Designing a minibinder against a MarR family regulator

The surface covered by this binder is mostly helical, with aromatic and aliphatic side chains lying among glutamines and glutamates. It belongs to a MarR family transcriptional regulator from Alphaproteobacteria, and the 84-residue minibinder meets it with its first two helices.

Target sequence: MSDQAEKKPETATGADPASGSDLAQDEKYVLDDQIGYLLRKAYQRNAVLFSEKVQDLTPTQFAVMARLTELSSVSQNQLGRTVGLDVATTKGVIDRLLARGLVQTAPSPSDRRRQLISLTEEGWQFFMQKAQLGLEVSEDTLAPLTQSEKRNLLRILRKLQ

Starting binder: PTEEEKEMKRKLVDIALKLKEIVRKGKGLSGEEKKEAFKALLRILVVINQLRFEEALRRLREVAEKFDPEDRKKAEEFMERKLQ

Structure prediction before any mutation:
């Protein structure tokens, strides 16, 4: 369903708007050309491939752990913001990772009233085991694309953040 | 990627995972040193997946050079066997 709608208009024949079969491809109002739909389909492709390859983490749990490898330690609220999660979802994910012994809390050295989240040694080992699988999911998700298209897609998506 | 590139990728990933295990069990590494080694190995996985094999191998050797002599020998022997 990855219809890369052709952008060139065909010569218009003065067709009545009620005669949809006479419309040029780029003049039709179709769901398949809507960016929101296309993004949802691409996300679903990635989500399916993730679930097939990474059994012991949800994508959200994976993202939280990956961010912790980058940030080392961070408040719960900052962690949620950096992975695009609301407060309740962030708390739920962190609680499940705490219960598994993959993350830990400690008071901030600069403000002992603040609690910081970080990976445990077991969490680092567990994530290291999953990291290559995450990269393979990205490769599989992007497999239909040429190398140039992959670079362009990532560049473009970053502009939309 | 070509079949040769897929094979080299598998070999280098295997080496990175072996080094991860050596870091986990490493006797002379502090918790902070282990974390830095893991971060380096994560970056190497990215380099491998970019098909930058010479750079990945260079960085794998750099990680191994920081191991105690016994672990370094173990890592270097594993790499040699994998890359024959």
């Amino acid at each position: 369903m990855s219809d890369q709608a052709e952008k060139k208009p065909e010569t218009a024949t003065g067709a009545d708007p009620a005669s949809g079969s006479d419309l040029a491809q780029d003049e039709k109002y179709v769901l398949d050309d809507q960016i929101g739909y296309l993004l949802r389909k691409a996300y679903q492709r990635n989500a399916v491939l993730f679930s097939e390859k990474v059994q012991d983490l949800t994508p959200t749990q994976f993202a939280v752990m990956a961010r912790l490898t980058e940030l080392s330690s961070v408040s719960q609220n900052q962690l949620g913001r950096t992975v695009g999660l609301d407060v309740a979802t962030t708390k739920g994910v962190i609680d499940r990772l705490l219960a598994r012994g993959l993350v830990q809390t400690a008071p901030s050295p600069s403000d002992r009233r603040r609690q910081l989240i970080s990976l445990t040694e077991e969490g680092w080992q567990f994530f290291m085991q999953k990291a290559q699988l995450g990269l393979e999911v990205s490769e599989d998700t992007l497999a239909p694309l040429t190398q140039s298209e992959k670079r362009n897609l990532l560049r473009i998506l970053r502009k939309l953040q | 990627p070509t079949e040769e590139e897929k094979e080299m990728k598998r070999k280098l990933v295997d080496i990175a995972l072996k080094l991860k295990e050596i870091v986990r069990k490493g006797k002379g590494l502090s918790g902070e040193e282990k974390k830095e080694a893991f971060k380096a190995l994560l970056r190497i996985l990215v380099v491998i997946n970019q098909l930058r094999f010479e750079e990945a191998l260079r960085r794998l050797r750099e990680v191994a050079e920081k191991f105690d002599p016994e672990d370094r020998k173990k890592a270097e022997e594993f790499m040699e066997r994998k890359l024959q």

All structures and binding changes here come from computation, not from laboratory measurement. Each variant is built from, and compared with, the best design so far, called the template. Replacements always refer to the binder.

The first variant, K35F/F38W, alters helix 2, where K35 rests against target W124 and F38 against target W124, Q125 and M128. Computationally, it binds far less favorably than the template. No reliable pose emerges. Two bulkier rings may crowd W124, although their effects cannot be separated.

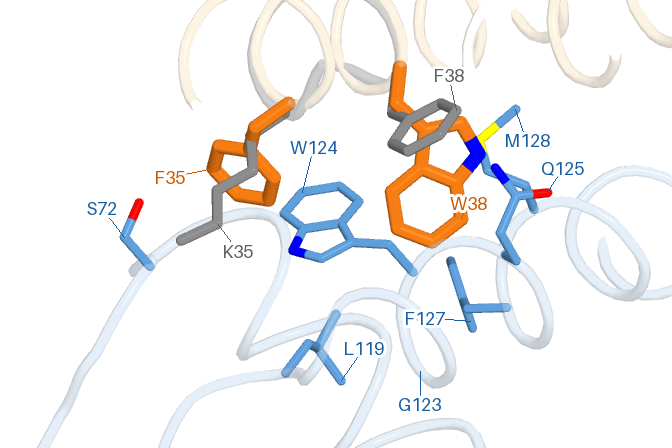
K35F/F38W overlaid on the template's pose near target W124, Q125 and M128, with old side chains gray, new ones orange and target residues blue. Only one of the repeated predictions is pictured each time, with dashes for its possible hydrogen bonds; the text goes by what most predictions agree on, which may be fewer bonds.

L42F/V46T also lies in helix 2. L42 nestles against target T69, F127 and M128, while V46 grazes target L135. Against the template, the pair likely loses on binding by a wide margin, and its placement is uncertain. Added bulk at 42 or a hydroxyl beside the nonpolar L135 could be responsible.

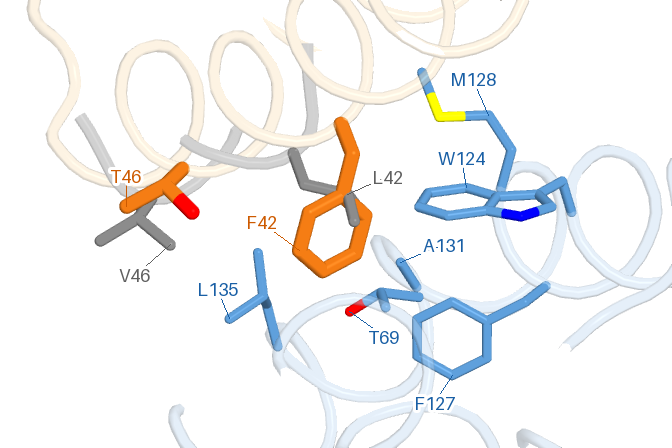
L42F/V46T with target T69, F127, M128 and L135.

L45Y/V46L enlarges V46 along with L45, which sits just within reach of target A131, Q132 and L135. This variant is predicted to be much the weaker binder. It has no dependable pose, but one possibility is that tyrosine needs more room than the target helix leaves.

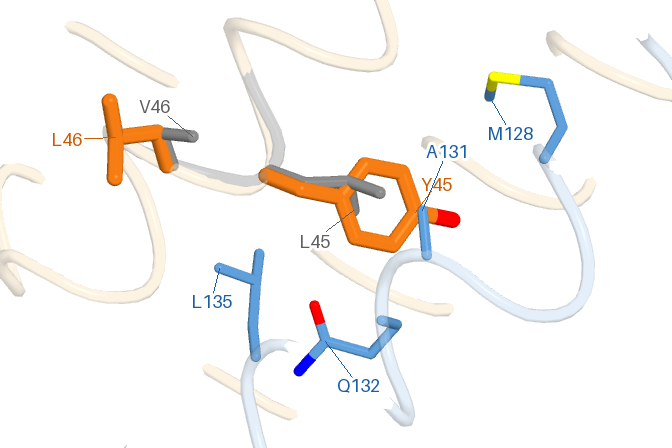
L45Y/V46L overlaid on the template's pose beside target A131, Q132 and L135.

K9L/L45F changes the same lightly engaged leucine and replaces K9 of helix 1, which forms a salt bridge with target E139. In silico, it should lower affinity sharply. The complex is not modelled with confidence. Leucine cannot maintain the charge pair, and position 45 again carries a ring, so either could explain the loss.

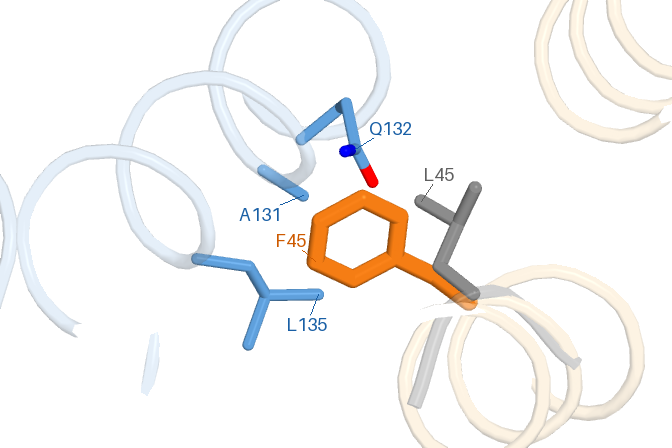
L45F overlaid on the template's pose beside target A131, Q132 and L135.

L42A shortens the side chain that meets target T69, F127 and M128. The computed verdict is greatly reduced binding, with no trustworthy pose. Here the loss belongs to a single replacement, and alanine probably leaves a hydrophobic hollow unfilled.

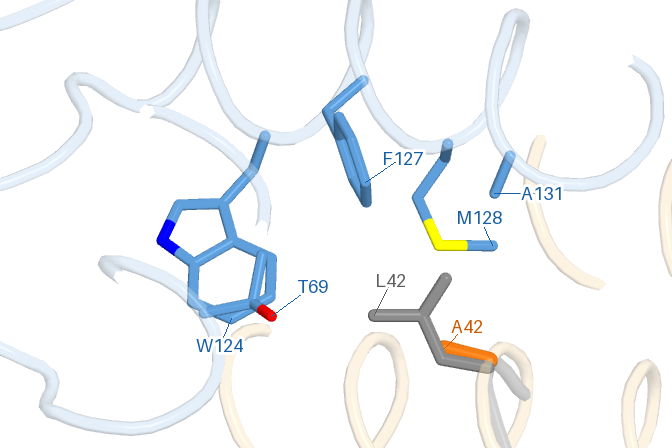
L42A overlaid on the template's pose among target T69, F127 and M128.

R24V/F38S replaces R24 of helix 1, which leans on target Q125, and the ring that spans target W124, Q125 and M128. In the calculation, it binds less favorably than the template. Its orientation is unresolved. Both side chains shrink, so lost packing is a plausible cause.

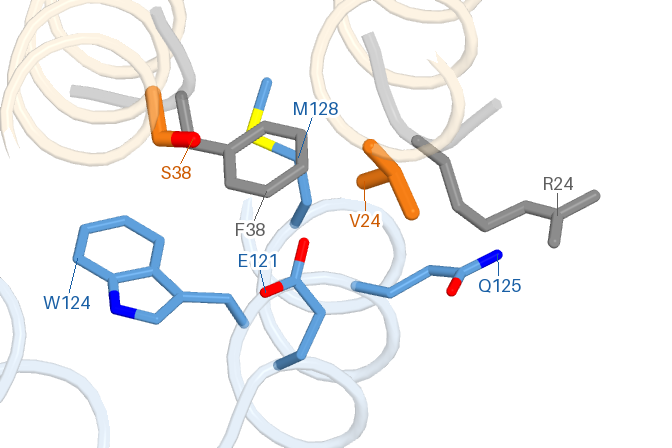
R24V/F38S near target E121, W124, Q125 and M128.

K34R/L42E changes the lysine of helix 2 that pairs with target E121, along with the leucine against target F127 and M128. It likely loses heavily to the template on binding, and no firm pose is found. Arginine keeps the positive charge, so the likelier cause is the cost of burying glutamate among nonpolar groups.

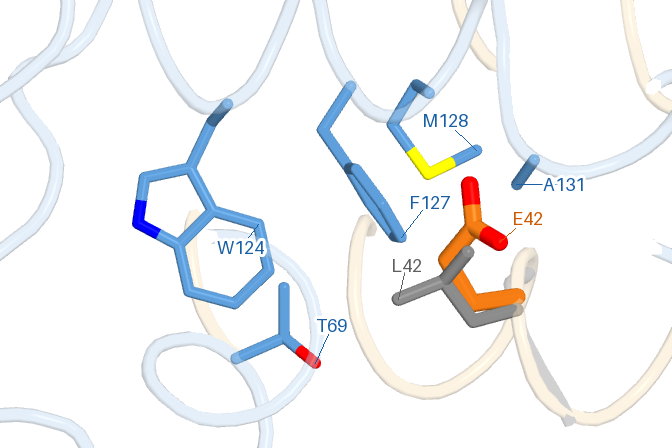
L42E overlaid on the template's pose among target T69, F127 and M128.

R24M/V46L revisits the arginine against target Q125 and the valine near target L135. As modelled, it is neither appreciably stronger nor weaker than the template. M24 reaches target E121 and Q125, L46 settles on L135, and binder L45 gains contact with M128. However, binder K20 loses a hydrogen bond to target Q129, and binder F38 loses contact with Q125 and M128. Gains and losses may cancel. Since L46 is tolerated here, tyrosine becomes the main suspect in L45Y/V46L. The starting design remains the template.

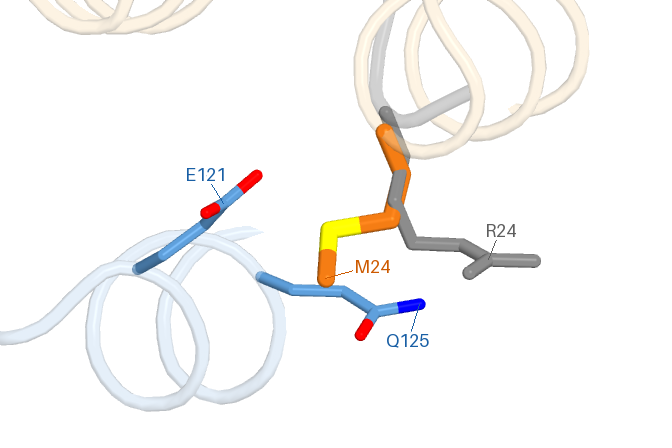
R24M beside target E121 and Q125.

K35M replaces only the lysine lying against target W124. In silico, it should cut affinity substantially, and no credible pose results. Methionine retains a long flexible chain, which suggests that the charge matters, perhaps through attraction to the tryptophan ring or nearby glutamates.

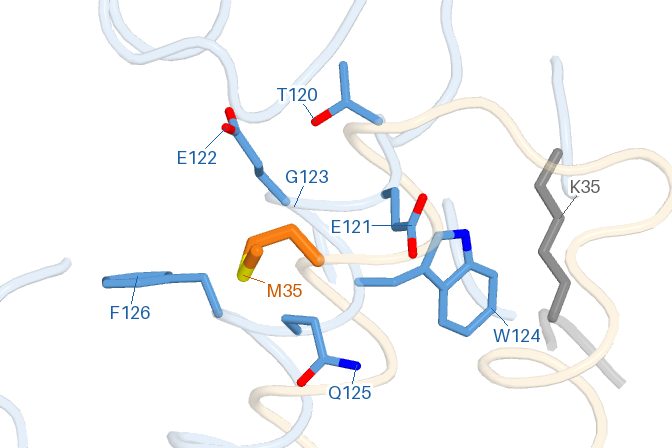
K35M overlaid on the template's pose near target E121, E122 and W124.

L17M changes a residue of helix 1 that only brushes target M128. The predicted verdict is improved binding. M17 packs against target Q129, while binder K20 gives up its hydrogen bond to that residue. The longer, unbranched chain probably reaches surface that leucine cannot. This variant becomes the template.

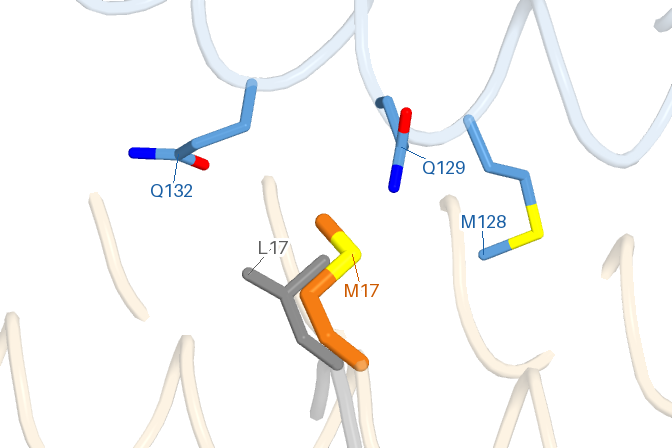
L17M beside target M128, Q129 and Q132.

F38N puts a small amide in place of the ring against target W124, Q125 and M128. Computationally, it binds much less favorably than the new template and has no settled pose. In this setting, asparagine apparently cannot make up for the lost aromatic surface.

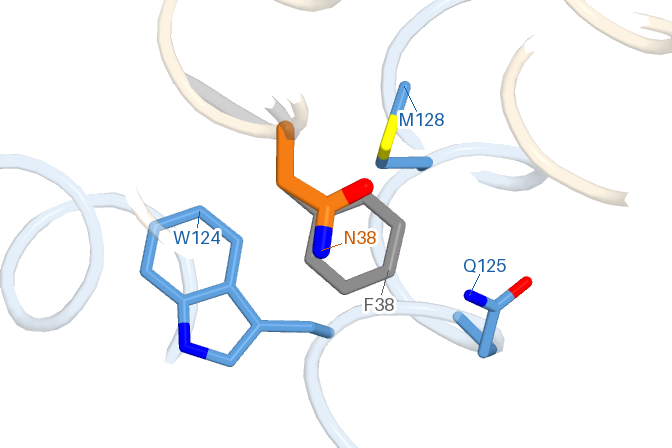
F38N overlaid on the template's pose near target W124, Q125 and M128.

K20I/F38N combines that replacement with one in helix 1, where K20 hydrogen-bonds to target Q125 and lies against Q125 and M128. Against the template, the pair likely wins on binding by a wide margin. I20 packs against M128, and N38 contacts W124 and M128. Only K20I distinguishes this variant from the preceding one, so it accounts for the reversal. A compact hydrophobic group probably suits M128 better than lysine does, making the ring at 38 dispensable. Both replacements enter the template.

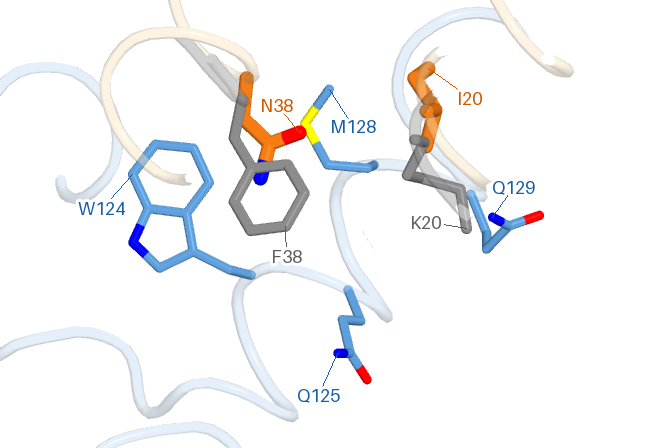
K20I/F38N with target W124, Q125, M128 and Q129.

R24H/L42F replaces the arginine on target Q125 and the leucine against target T69, F127 and M128. The variant is expected to bind about as strongly as the template, which is retained. H24 hydrogen-bonds to Q125, and F42 keeps F127 and M128 while exchanging T69 for A131. A ring can therefore fit at 42, so the loss with L42F/V46T may reflect the threonine or the earlier template.

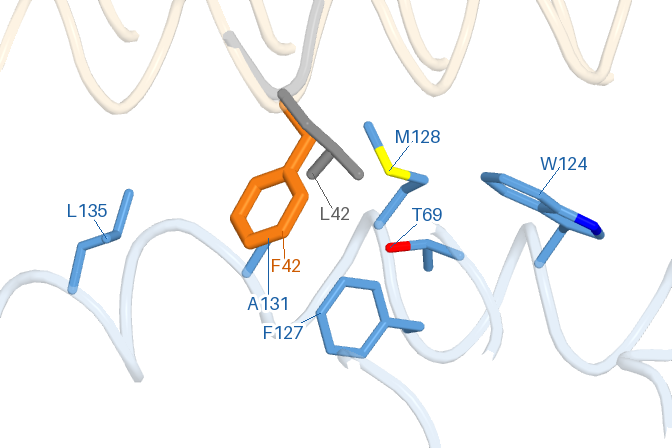
L42F among target T69, F127, M128 and A131.

N38F/R81E restores the ring where N38 meets target W124 and M128, and reverses a charge in helix 4 that has no lasting target contact. In silico, it should leave affinity about the same. F38 touches the same residues as asparagine, and E81 makes no stable contact. With I20 present, either side chain seems adequate at 38. The template keeps N38 and R81.

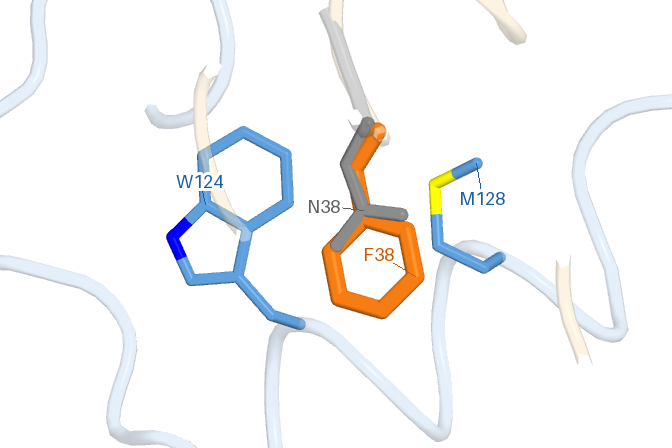
N38F beside target W124 and M128.

R24G/K73R removes the side chain resting on target Q125 and changes a lysine of helix 4 that does not steadily engage the target. The computed verdict is better binding. G24 hardly reaches Q125, and R73 forms no persistent contact. The contacts do not explain the gain, and neither replacement can be credited alone. Both are kept.

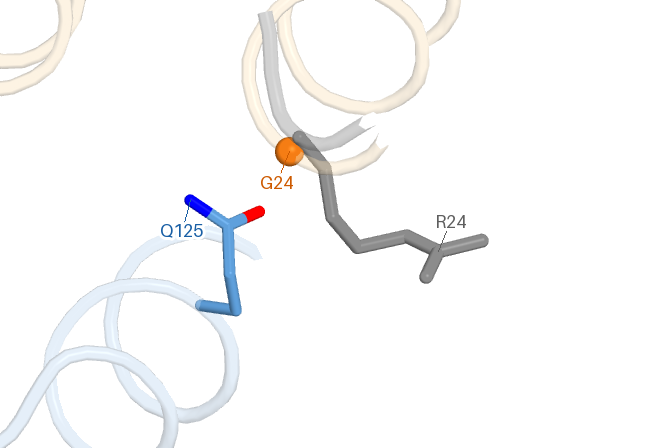
R24G beside target Q125.

This variant is the best overall. It carries L17M, K20I, R24G, F38N and K73R, has a confidently modelled interface, and is predicted to bind far better than the starting design.

Final binder: PTEEEKEMKRKLVDIAMKLIEIVGKGKGLSGEEKKEANKALLRILVVINQLRFEEALRRLREVAEKFDPEDRRKAEEFMERKLQ

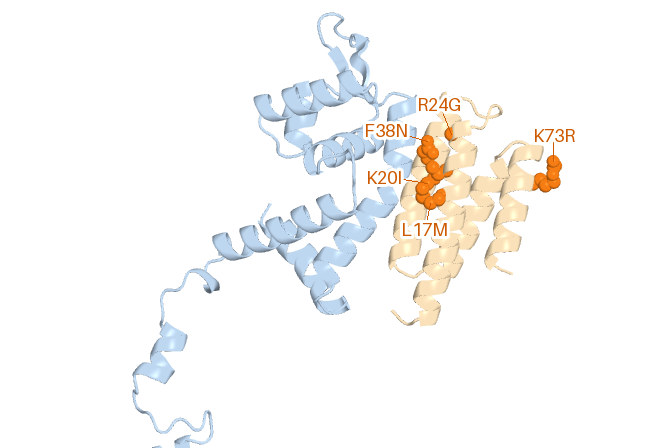
The final complex, with the target pale blue, the binder pale orange and side chains that differ from the start as orange spheres.

The predictions favor a hydrophobic center around target M128, with isoleucine at binder position 20, leucine or phenylalanine at 42, and methionine at 17 reaching target Q129. Position 38 accepts asparagine or phenylalanine when I20 is present, and 24 appears to need no long side chain. Lysine is favored at 35, against target W124. The best design also retains salt bridges from binder K9 and K34 to target E139 and E121, a hydrogen bond from binder N49 to target Q132, and packing by binder V13, K39, L45 and V46, though none of these is tested alone.

The predictions argue against alanine at 42, methionine at 35, and a small polar residue at 38 while lysine remains at 20. On weaker evidence from paired replacements, they also discourage a negative charge at 42, aromatic rings at 35 or 45, tryptophan at 38, threonine at 46 and loss of the charge at 9.